Student: The target is the molybdopterin synthase sulfur carrier subunit from Hoyosella rhizosphaerae, a small protein that carries sulfur for molybdenum cofactor synthesis: MRLVDDVTVTVRFFAAACRAAGAAEELVTVSEGTLLGELVDSLSVRSDELSRVLSRCQFLVDEEAVSNHDVVLRPGCTVDALPPFAGG
The starting binder is a nanobody, numbered sequentially along the chain shown: QVQLVESGGGLVQAGGSLRLSCAASGSVGLIIQSGWYRQAPGKQRELVATILLFGVTDYADSVKGRFTISRDNAKNTVYLQMNSLKPEDTAVYYCRHEIYKRHEVPPYWGQGTQVTVSS

Predicted structure:
């Protein structure tokens, strides 16, 4: 078998990200091997507001902080989008 | 059950320095971001400085180059080094942490510490 399997991840949107996404949590299907940065890019296409908020977010993958968006998303993982203080 | 305690405020002459501390105690989980706010008499509370999980900092324009936020993760403590103080820096300074707990990121605030800068 040489096809890339789909992977389901849970995305949680906090504070301004929740308002911009219109939901606090959703299941997202991506291709096996998808990176965190690629997931964030795909979510950013939904609206200009969500794109702007996500560009300022810190992310947790399975409750661990990640500084590098080149992390491969594992099946069933949780991604938390945490915007900075609501300063502006 | 997280408590924040600010210290280091006081009276200082213009041009002087102070270092504020904000120690978090209790069942402190993962601190996602920390910051200092200030409120002068008759003014709205304003954000002064922030520090994110991986050490990225940001500052209000009015304090850039004079104030430095830093963190000691081992002590769950955030600091604000205030140099070249001006009378307009006079305010009550509040620390704030946003802490990840049980799939939520509630904010926690200190009680405030007074900083008074005399001319």
């Amino acid at each position: 078998m040489r096809l890339v399997d789909d992977v389901t991840v849970t995305v949680r949107f906090f504070a301004a990200a929740c308002r911009a996404a219109g939901a606090a949590e959703e299941l997202v299907t991506v291709s096996e091997g998808t990176l965190l940065g690629e997931l964030v890019d795909s979510l950013s296409v939904r609206s200009d507001e969500l794109s702007r908020v996500l560009s300022r977010c810190q992310f947790l993958v399975d409750e661990e902080a990640v500084s590098n968006h080149d992390v491969v998303l594992r099946p069933g993982c949780t991604v938390d989008a945490l915007p900075p203080f609501a300063g502006g | 059950q997280v408590q924040l305690v600010e210290s280091g405020g006081g009276l200082v002459q213009a041009g002087g320095s102070l270092r504020l501390s904000c120690a978090a105690s209790g069942s402190v989980g993962l601190i996602i971001q920390s910051g200092w706010y200030r409120q002068a008499p008759g003014k709205q509370r304003e954000l002064v400085a922030t520090i994110l999980l991986f050490g990225v900092t940001d500052y209000a324009d009015s304090v850039k180059g004079r104030f430095t936020i830093s963190r000691d993760n081992a002590k769950n403590t955030v600091y604000l080094q205030m140099n070249s103080l001006k009378p307009e820096d006079t305010a009550v300074y509040y620390c704030r942490h946003e802490i990840y707990k049980r799939h939520e990121v509630p904010p926690y605030w200190g009680q405030g510490t007074q900083v008074t800068v005399s001319s």
Which part of the target does it face?

Tutor: It faces a largely greasy surface. The target offers Phe14, Leu60, Ala65, Val66, Leu82 and Phe85, with polar Gln58 and Ser67 among them and charged Arg12, Glu63 and Asp80 close by. The binder meets it mostly through its three CDR loops. Poses and effects on binding alike are computed, read from how a structure prediction model scores each interface; nothing here is measured.

Student: The first candidate combines G35K in CDR1, F54L in CDR2 and H103F in CDR3. How does it fare?

Tutor: The predicted effect is strongly negative, so the starting design remains the running best. There, binder Phe54 lies against the target's Ala65, Val66 and Ser67, His103 against Arg12, and Gly35 only grazes Phe85. The model settles on no reliable pose for the variant, so there are no new contacts to compare. Putting a long, charged lysine where glycine was may be costly, but the three replacements can't be separated.

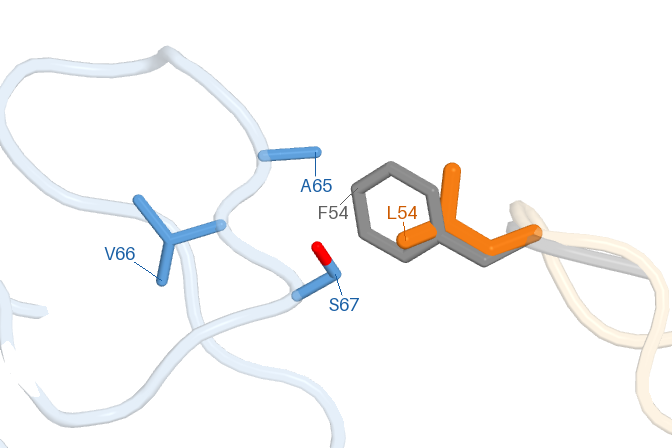
F54L, with the old side chain in gray, the new one in orange and target residues Ala65, Val66 and Ser67 in blue; the variant is laid onto the earlier design's pose. These views use one predicted model apiece and draw its polar contacts as dashes; the text follows the consensus of the predictions, so the two can differ.

Student: Next is Q33E alone, in CDR1.

Tutor: It is predicted to be very harmful, and the running best is unchanged. Gln33's side chain hydrogen-bonds to the backbone of the target's Pro83 and Phe85 and rests on Pro84 and Phe85. With glutamate, the predicted pose is no longer trustworthy. The likely problem is the negative charge, since the two side chains are nearly the same size.

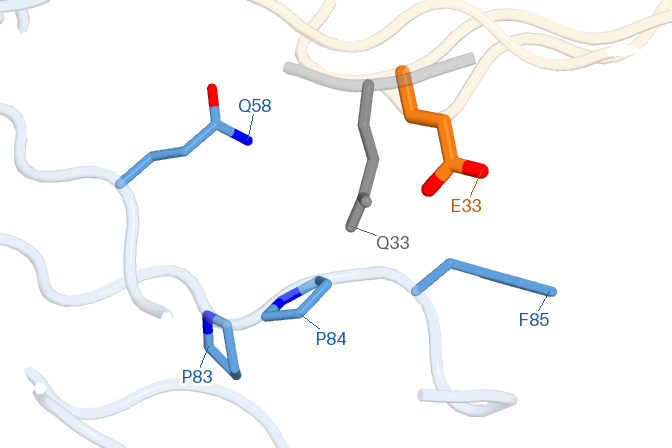
Q33E beside target residues Gln58, Pro83, Pro84 and Phe85.

Student: And V105L, a single replacement in CDR3?

Tutor: This one is predicted to be helpful, and it becomes the running best. Val105 touches the target's Phe14, and Leu105 keeps that contact, while the binder's Tyr100 now reaches Phe14 too. A larger greasy side chain probably suits this greasy spot better.

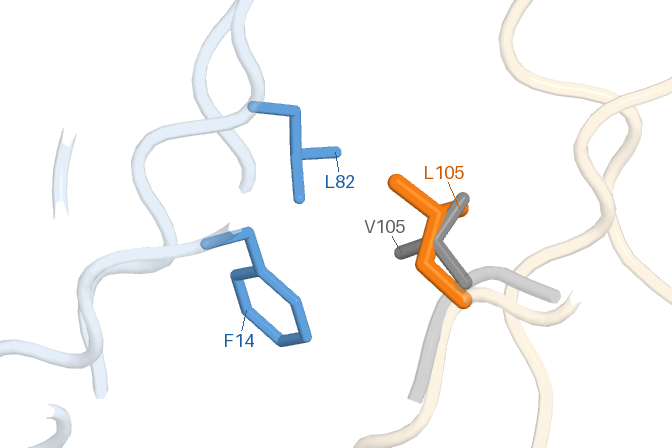
V105L beside target residues Phe14 and Leu82.

Student: Position 33 again: what does Q33L do?

Tutor: The predicted effect is negative, though less severe than with glutamate, and Gln33 stays. Leu33 still touches the target's Pro84 but loses Phe85 and both hydrogen bonds to the backbone of Pro83 and Phe85. Elsewhere, Leu105 gains Leu82 and Ile32 loses Leu60. Leucine can't hydrogen-bond through its side chain, which probably accounts for much of the loss.

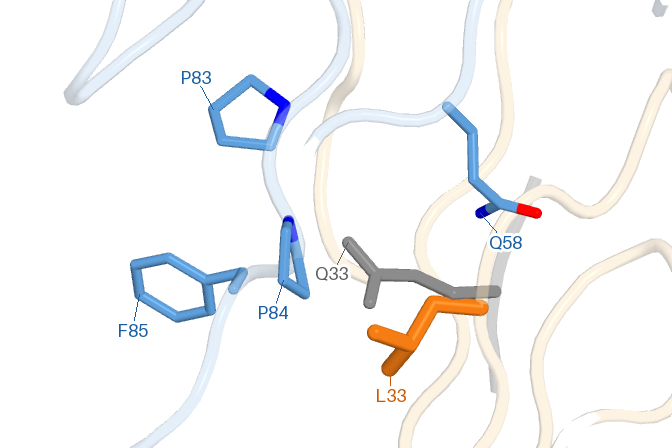
Q33L beside target residues Gln58, Pro83, Pro84 and Phe85.

Student: The following candidate pairs I32L in CDR1 with T50I in CDR2.

Tutor: Together they are predicted to be very harmful, so neither is kept. Ile32 makes a backbone hydrogen bond to the target's Gln58 and packs against Leu60 and Leu82; Thr50 touches Phe85. No dependable pose emerges for the pair. Both changes look mild, and the old contacts don't explain so large a loss or say which replacement causes it.

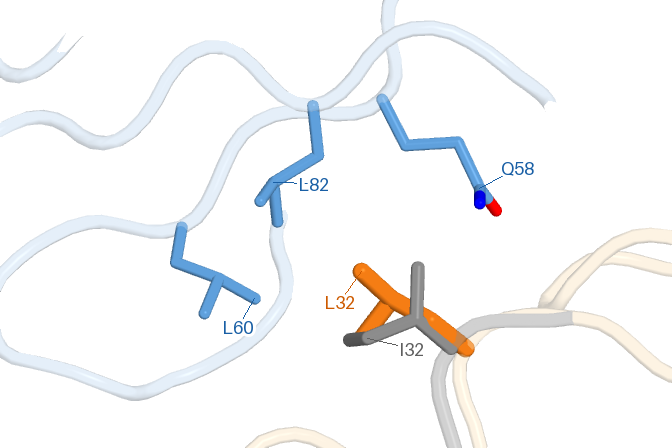
I32L beside target residues Gln58, Leu60 and Leu82.

Student: What about Q33K and S34D in CDR1, combined with L105S in CDR3?

Tutor: The predicted effect is negative, and large; the running best holds. Gln33 has the hydrogen bonds already described, Ser34 barely meets Phe85, and Leu105 sits on Phe14. The variant's placement is too uncertain to read. Exchanging greasy leucine for small, polar serine beside Phe14 is a plausible part of the cost, but two new charges arrive with it.

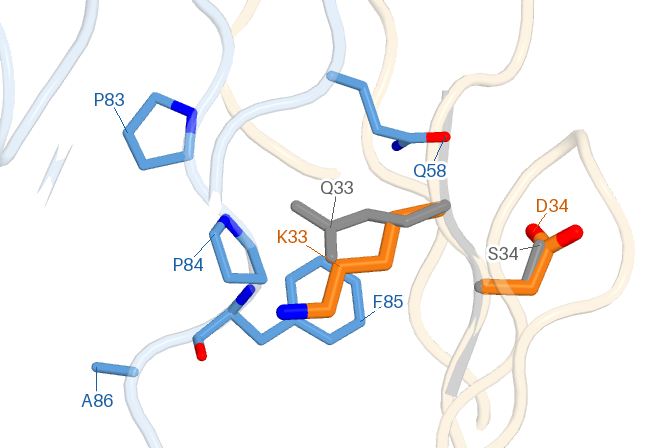
Q33K and S34D beside target residues Gln58, Pro83, Pro84, Phe85 and Ala86, with the variant laid onto the earlier design's pose.

Student: Then L52I and F54P in CDR2, with Y100R in CDR3?

Tutor: That trio is predicted to be very harmful and is dropped. Leu52 lies on the target's Gln58 and Phe54 on Ala65, Val66 and Ser67. Tyr100 covers Phe14, Leu60, Glu63 and Asp80, with a hydrogen bond to Asp80. The model can't place the variant with confidence. Losing two aromatic rings from a greasy surface may hurt, even though arginine's positive charge might seem suited to Glu63 and Asp80.

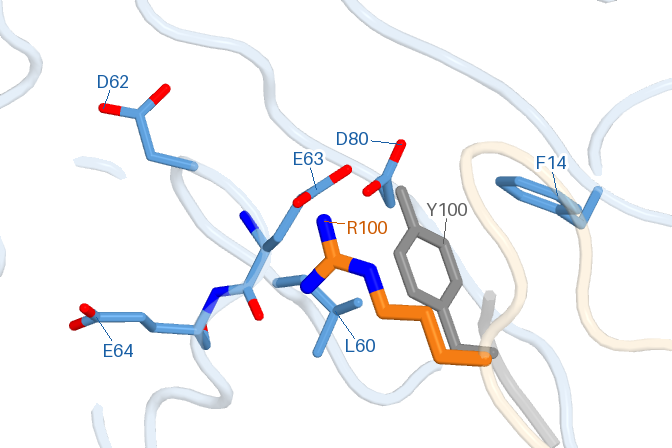
Y100R beside target residues Phe14, Leu60, Asp62, Glu63, Glu64 and Asp80, with the variant laid onto the earlier design's pose.

Student: Now two CDR3 replacements, E98I and P106L.

Tutor: They are predicted to be helpful as a pair, and both are carried forward. Glu98 touches the target's Phe85, and so does Ile98; position 106 has no steady target contact before or after. Tyr37 gains Gly87, Tyr100 a hydrogen bond to Glu63, and Leu105 contact with Leu82. In exchange, Ile32 loses Leu60, Gln33 its hydrogen bond to Pro83's backbone, and Thr50 its contact with Phe85. A greasy side chain probably suits Phe85 better than a charged one, though P106L's share is unknown.

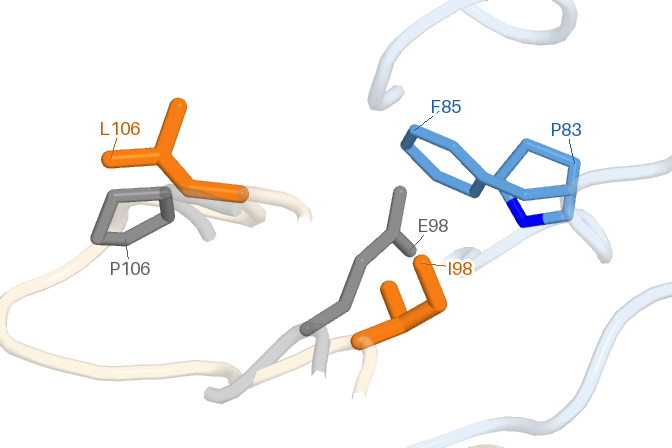
E98I and P106L beside target residues Pro83 and Phe85.

Student: How about L30Y in CDR1, F54A in CDR2 and H103D in CDR3?

Tutor: The predicted effect is negative by a wide margin, and the running best stands. In it, Leu30 touches the target's Leu60, Phe54 covers Ala65, Val66 and Ser67, and His103 packs against and hydrogen-bonds to Arg12. The new pose is unreliable. Alanine is probably too small to replace phenylalanine's cover, but the other two changes may matter as much.

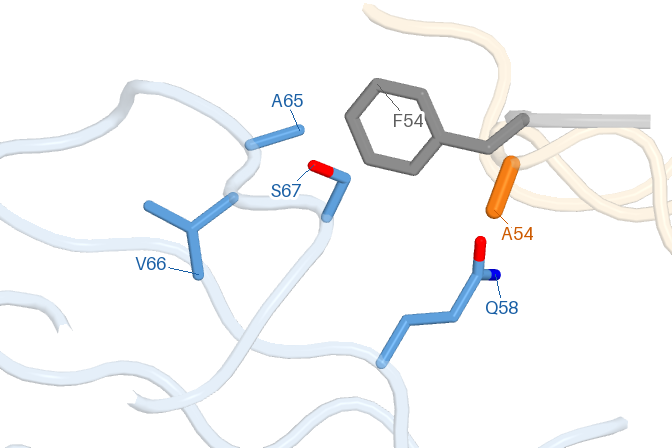
F54A beside target residues Gln58, Ala65, Val66 and Ser67, with the variant laid onto the earlier design's pose.

Student: Three CDR3 replacements come next: R96M, I99D and R102K.

Tutor: As a set they are predicted to be helpful, and all three join the running best. Arg96 packs against the target's Phe85 and hydrogen-bonds to the backbone of Ala86; Met96 keeps only the Phe85 contact. Positions 99 and 102 have no steady target contact in either version. His103 gains Glu63, while Leu30 loses Leu60 and Leu105 loses Phe85. Uncharged, greasy methionine may suit Phe85 better, but no candidate tests it alone.

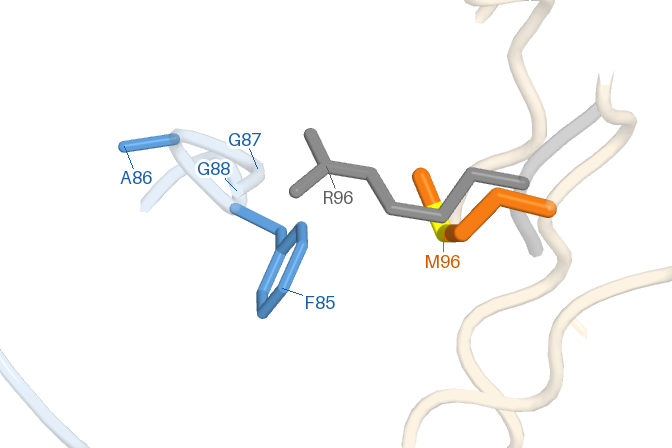
R96M beside target residues Phe85, Ala86, Gly87 and Gly88.

Student: In CDR2, L52M is now tried with F54Y.

Tutor: The pair is predicted to be harmful, so Leu52 and Phe54 remain. Yet Met52 keeps the target's Gln58 and adds Pro84, and Tyr54 retains Ala65, Val66 and Ser67. The contacts don't explain the loss. Tyrosine's added polar hydroxyl on a greasy patch is one possible cost.

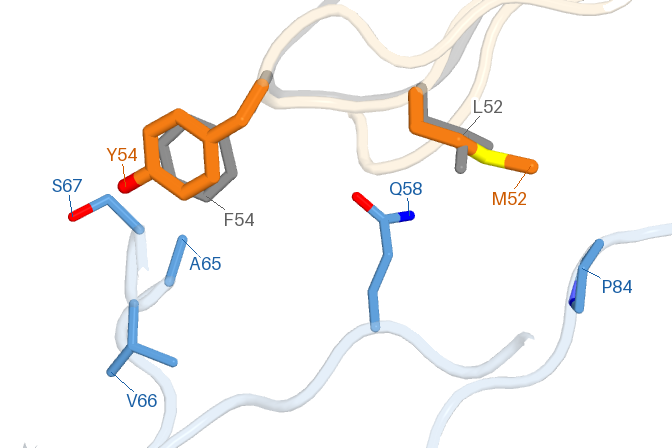
F54Y and L52M beside target residues Gln58, Ala65, Val66, Ser67 and Pro84.

Student: What of L30F in CDR1, F54W in CDR2 and L105D in CDR3?

Tutor: Very harmful, according to the prediction, and none is kept. Leu30 only skims the target's Leu60 and Ala65, Phe54 holds its usual three residues, and Leu105 packs on Phe14 and Leu82. The variant has no pose worth interpreting. A negative charge at 105, facing two greasy residues, is a likely contributor, not a proven sole cause.

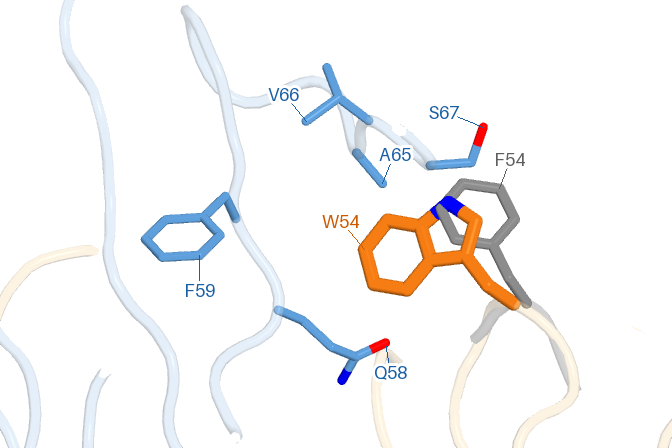
F54W beside target residues Gln58, Phe59, Ala65, Val66 and Ser67, with the variant laid onto the earlier design's pose.

Student: I32Y is on its own, in CDR1.

Tutor: Its predicted effect is negative, again a large one, and Ile32 stays. Ile32 makes the backbone hydrogen bond to the target's Gln58 and packs on Leu82. With tyrosine, the model loses confidence in the pose. Tyrosine is bulkier and more polar, so it may simply not fit here.

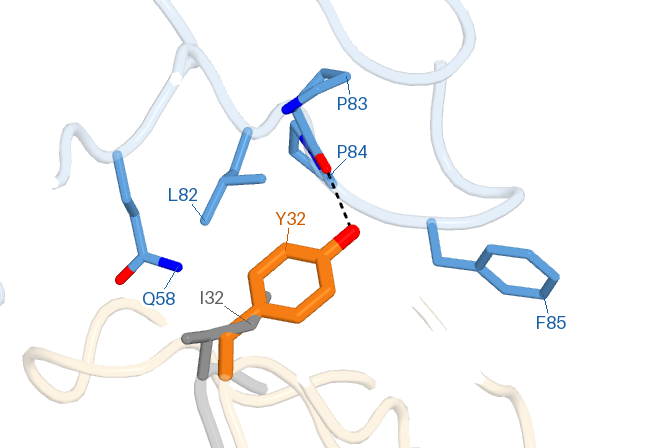
I32Y beside target residues Gln58, Leu82, Pro83, Pro84 and Phe85.

Student: Then L53Q in CDR2 with P107F in CDR3?

Tutor: Predicted to be harmful; the running best keeps Leu53 and Pro107. Leu53 makes a backbone hydrogen bond to the target's Gln58 and packs on Ala65. Gln53 keeps that bond and adds a side-chain one to Gln58, but loses Ala65. Phe107 holds Phe85 as Pro107 did. Leu30 gains Leu60, Leu105 gains Phe85 and Trp109 gains Gly88, while Met96 loses Phe85. Trading greasy contact for polar contact may be a poor exchange, though the two replacements aren't separated.

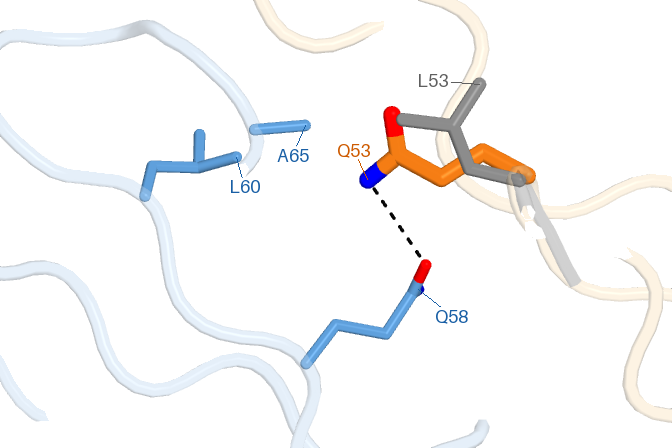
L53Q beside target residues Gln58, Leu60 and Ala65.

Student: And L53F and F54L in CDR2, with L105V in CDR3?

Tutor: This trio is predicted to be harmless: about even with the running best, which is retained. Phe53 keeps both of Leu53's contacts. Leu54 holds only Ser67 of Phe54's three residues but adds a backbone hydrogen bond to Gln58. Val105 keeps Phe14 and swaps Leu82 for Phe85. Leu30 gains Leu60 and Ile32 gains Phe85, while Met96 and Pro107 lose Phe85. Gains and losses may roughly cancel, since every new side chain is still greasy.

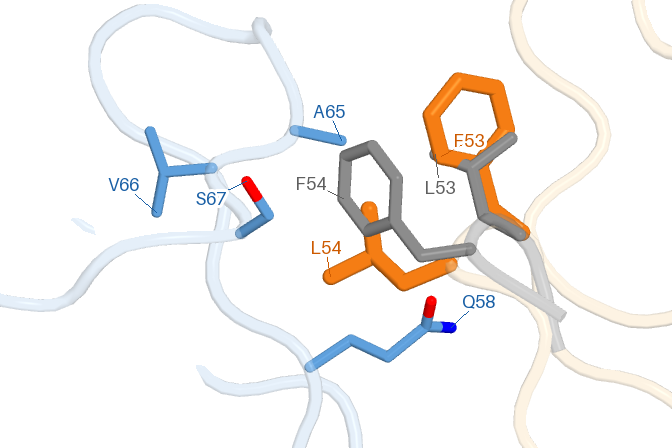
F54L and L53F beside target residues Gln58, Ala65, Val66 and Ser67.

Student: E104D, alone in CDR3?

Tutor: The predicted effect is negative, and Glu104 is kept. Glu104 itself hardly meets the target's Phe14, and Asp104 has no steady contact. The larger changes are next door: Tyr100 loses Phe14, and His103 loses Arg12 and its hydrogen bond to Glu63. The shorter side chain may disturb the loop indirectly, but the contacts can't show how.

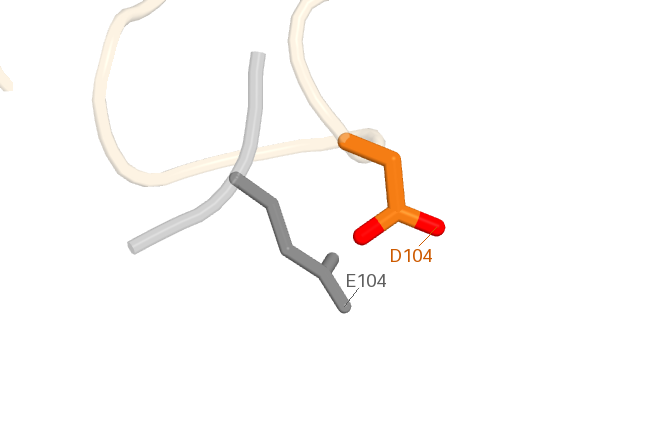
E104D, with the old binder laid onto the new pose; no target residue is close enough to be drawn.

Student: F54Y returns, this time with L52I.

Tutor: The pair is predicted to be very harmful, worse than F54Y with L52M, and the running best is unchanged. Ile52 still touches the target's Gln58. Tyr54 loses Ala65 but gains Gln58 and hydrogen bonds to the backbone of Phe59 and Val66. Leu30 gains Leu60; Gln33 loses Pro84. With Tyr54 common to both pairs, isoleucine looks worse than methionine at 52, perhaps because its branched shape fits less well.

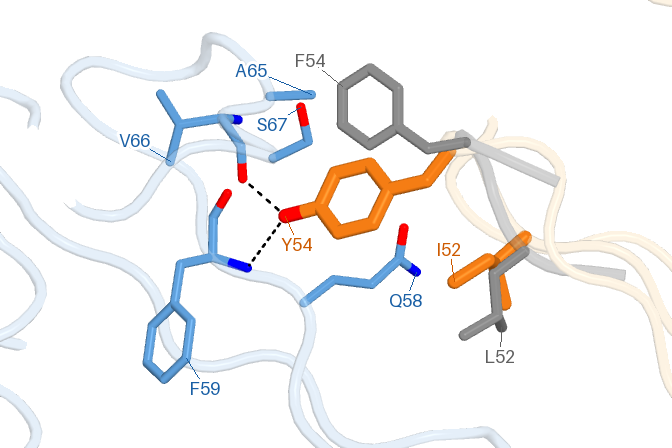
F54Y and L52I beside target residues Gln58, Phe59, Ala65, Val66 and Ser67.

Student: So which design is best overall, and how does it differ from the start?

Tutor: It is the one carrying V105L, E98I, P106L, R96M, I99D and R102K: QVQLVESGGGLVQAGGSLRLSCAASGSVGLIIQSGWYRQAPGKQRELVATILLFGVTDYADSVKGRFTISRDNAKNTVYLQMNSLKPEDTAVYYCMHIDYKKHELLPYWGQGTQVTVSS
It is predicted to be far better than the start, though its modelled interface is only moderately certain.

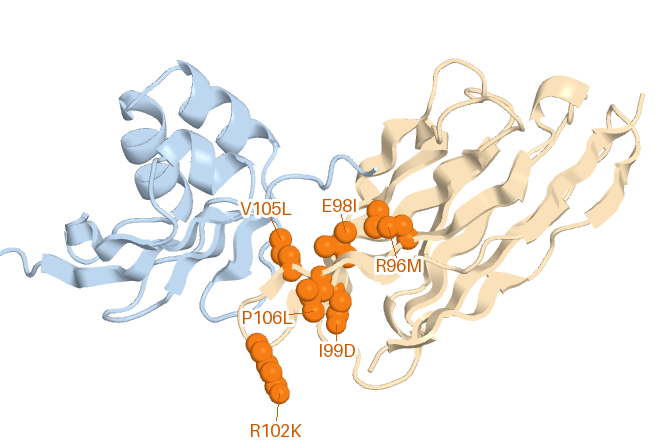
The whole final complex, with the target in pale blue, the binder in pale orange and the side chains that differ from the start as orange spheres.

Student: What does this target want from a binder?

Tutor: The predictions favor greasy side chains against its greasy surface, with polar groups at a few set places. In CDR1, keep Gln33, neutral and able to hydrogen-bond to the backbone near Phe85: glutamate and leucine each fail alone. Keep Ile32 too, since tyrosine alone is very harmful. In CDR2, Leu52, Leu53 and Phe54 cover Gln58, Ala65, Val66 and Ser67. Phenylalanine at 53 and leucine at 54 are tolerated in one combination, but no replacement at 52 or 54 is tested alone.

In CDR3, greasy residues at 96 and 98 appear to suit Phe85, and leucine at 105 suits Phe14 and Leu82; valine there is tolerated in one later combination. Tyr100 joins greasy contact to hydrogen bonds with Glu63 and Asp80, and His103 bridges Arg12 and Glu63. Both belong in the design, though their replacements were only tried in groups. Avoid shortening Glu104, despite its scant contact, and be wary of charge at 33 or 105.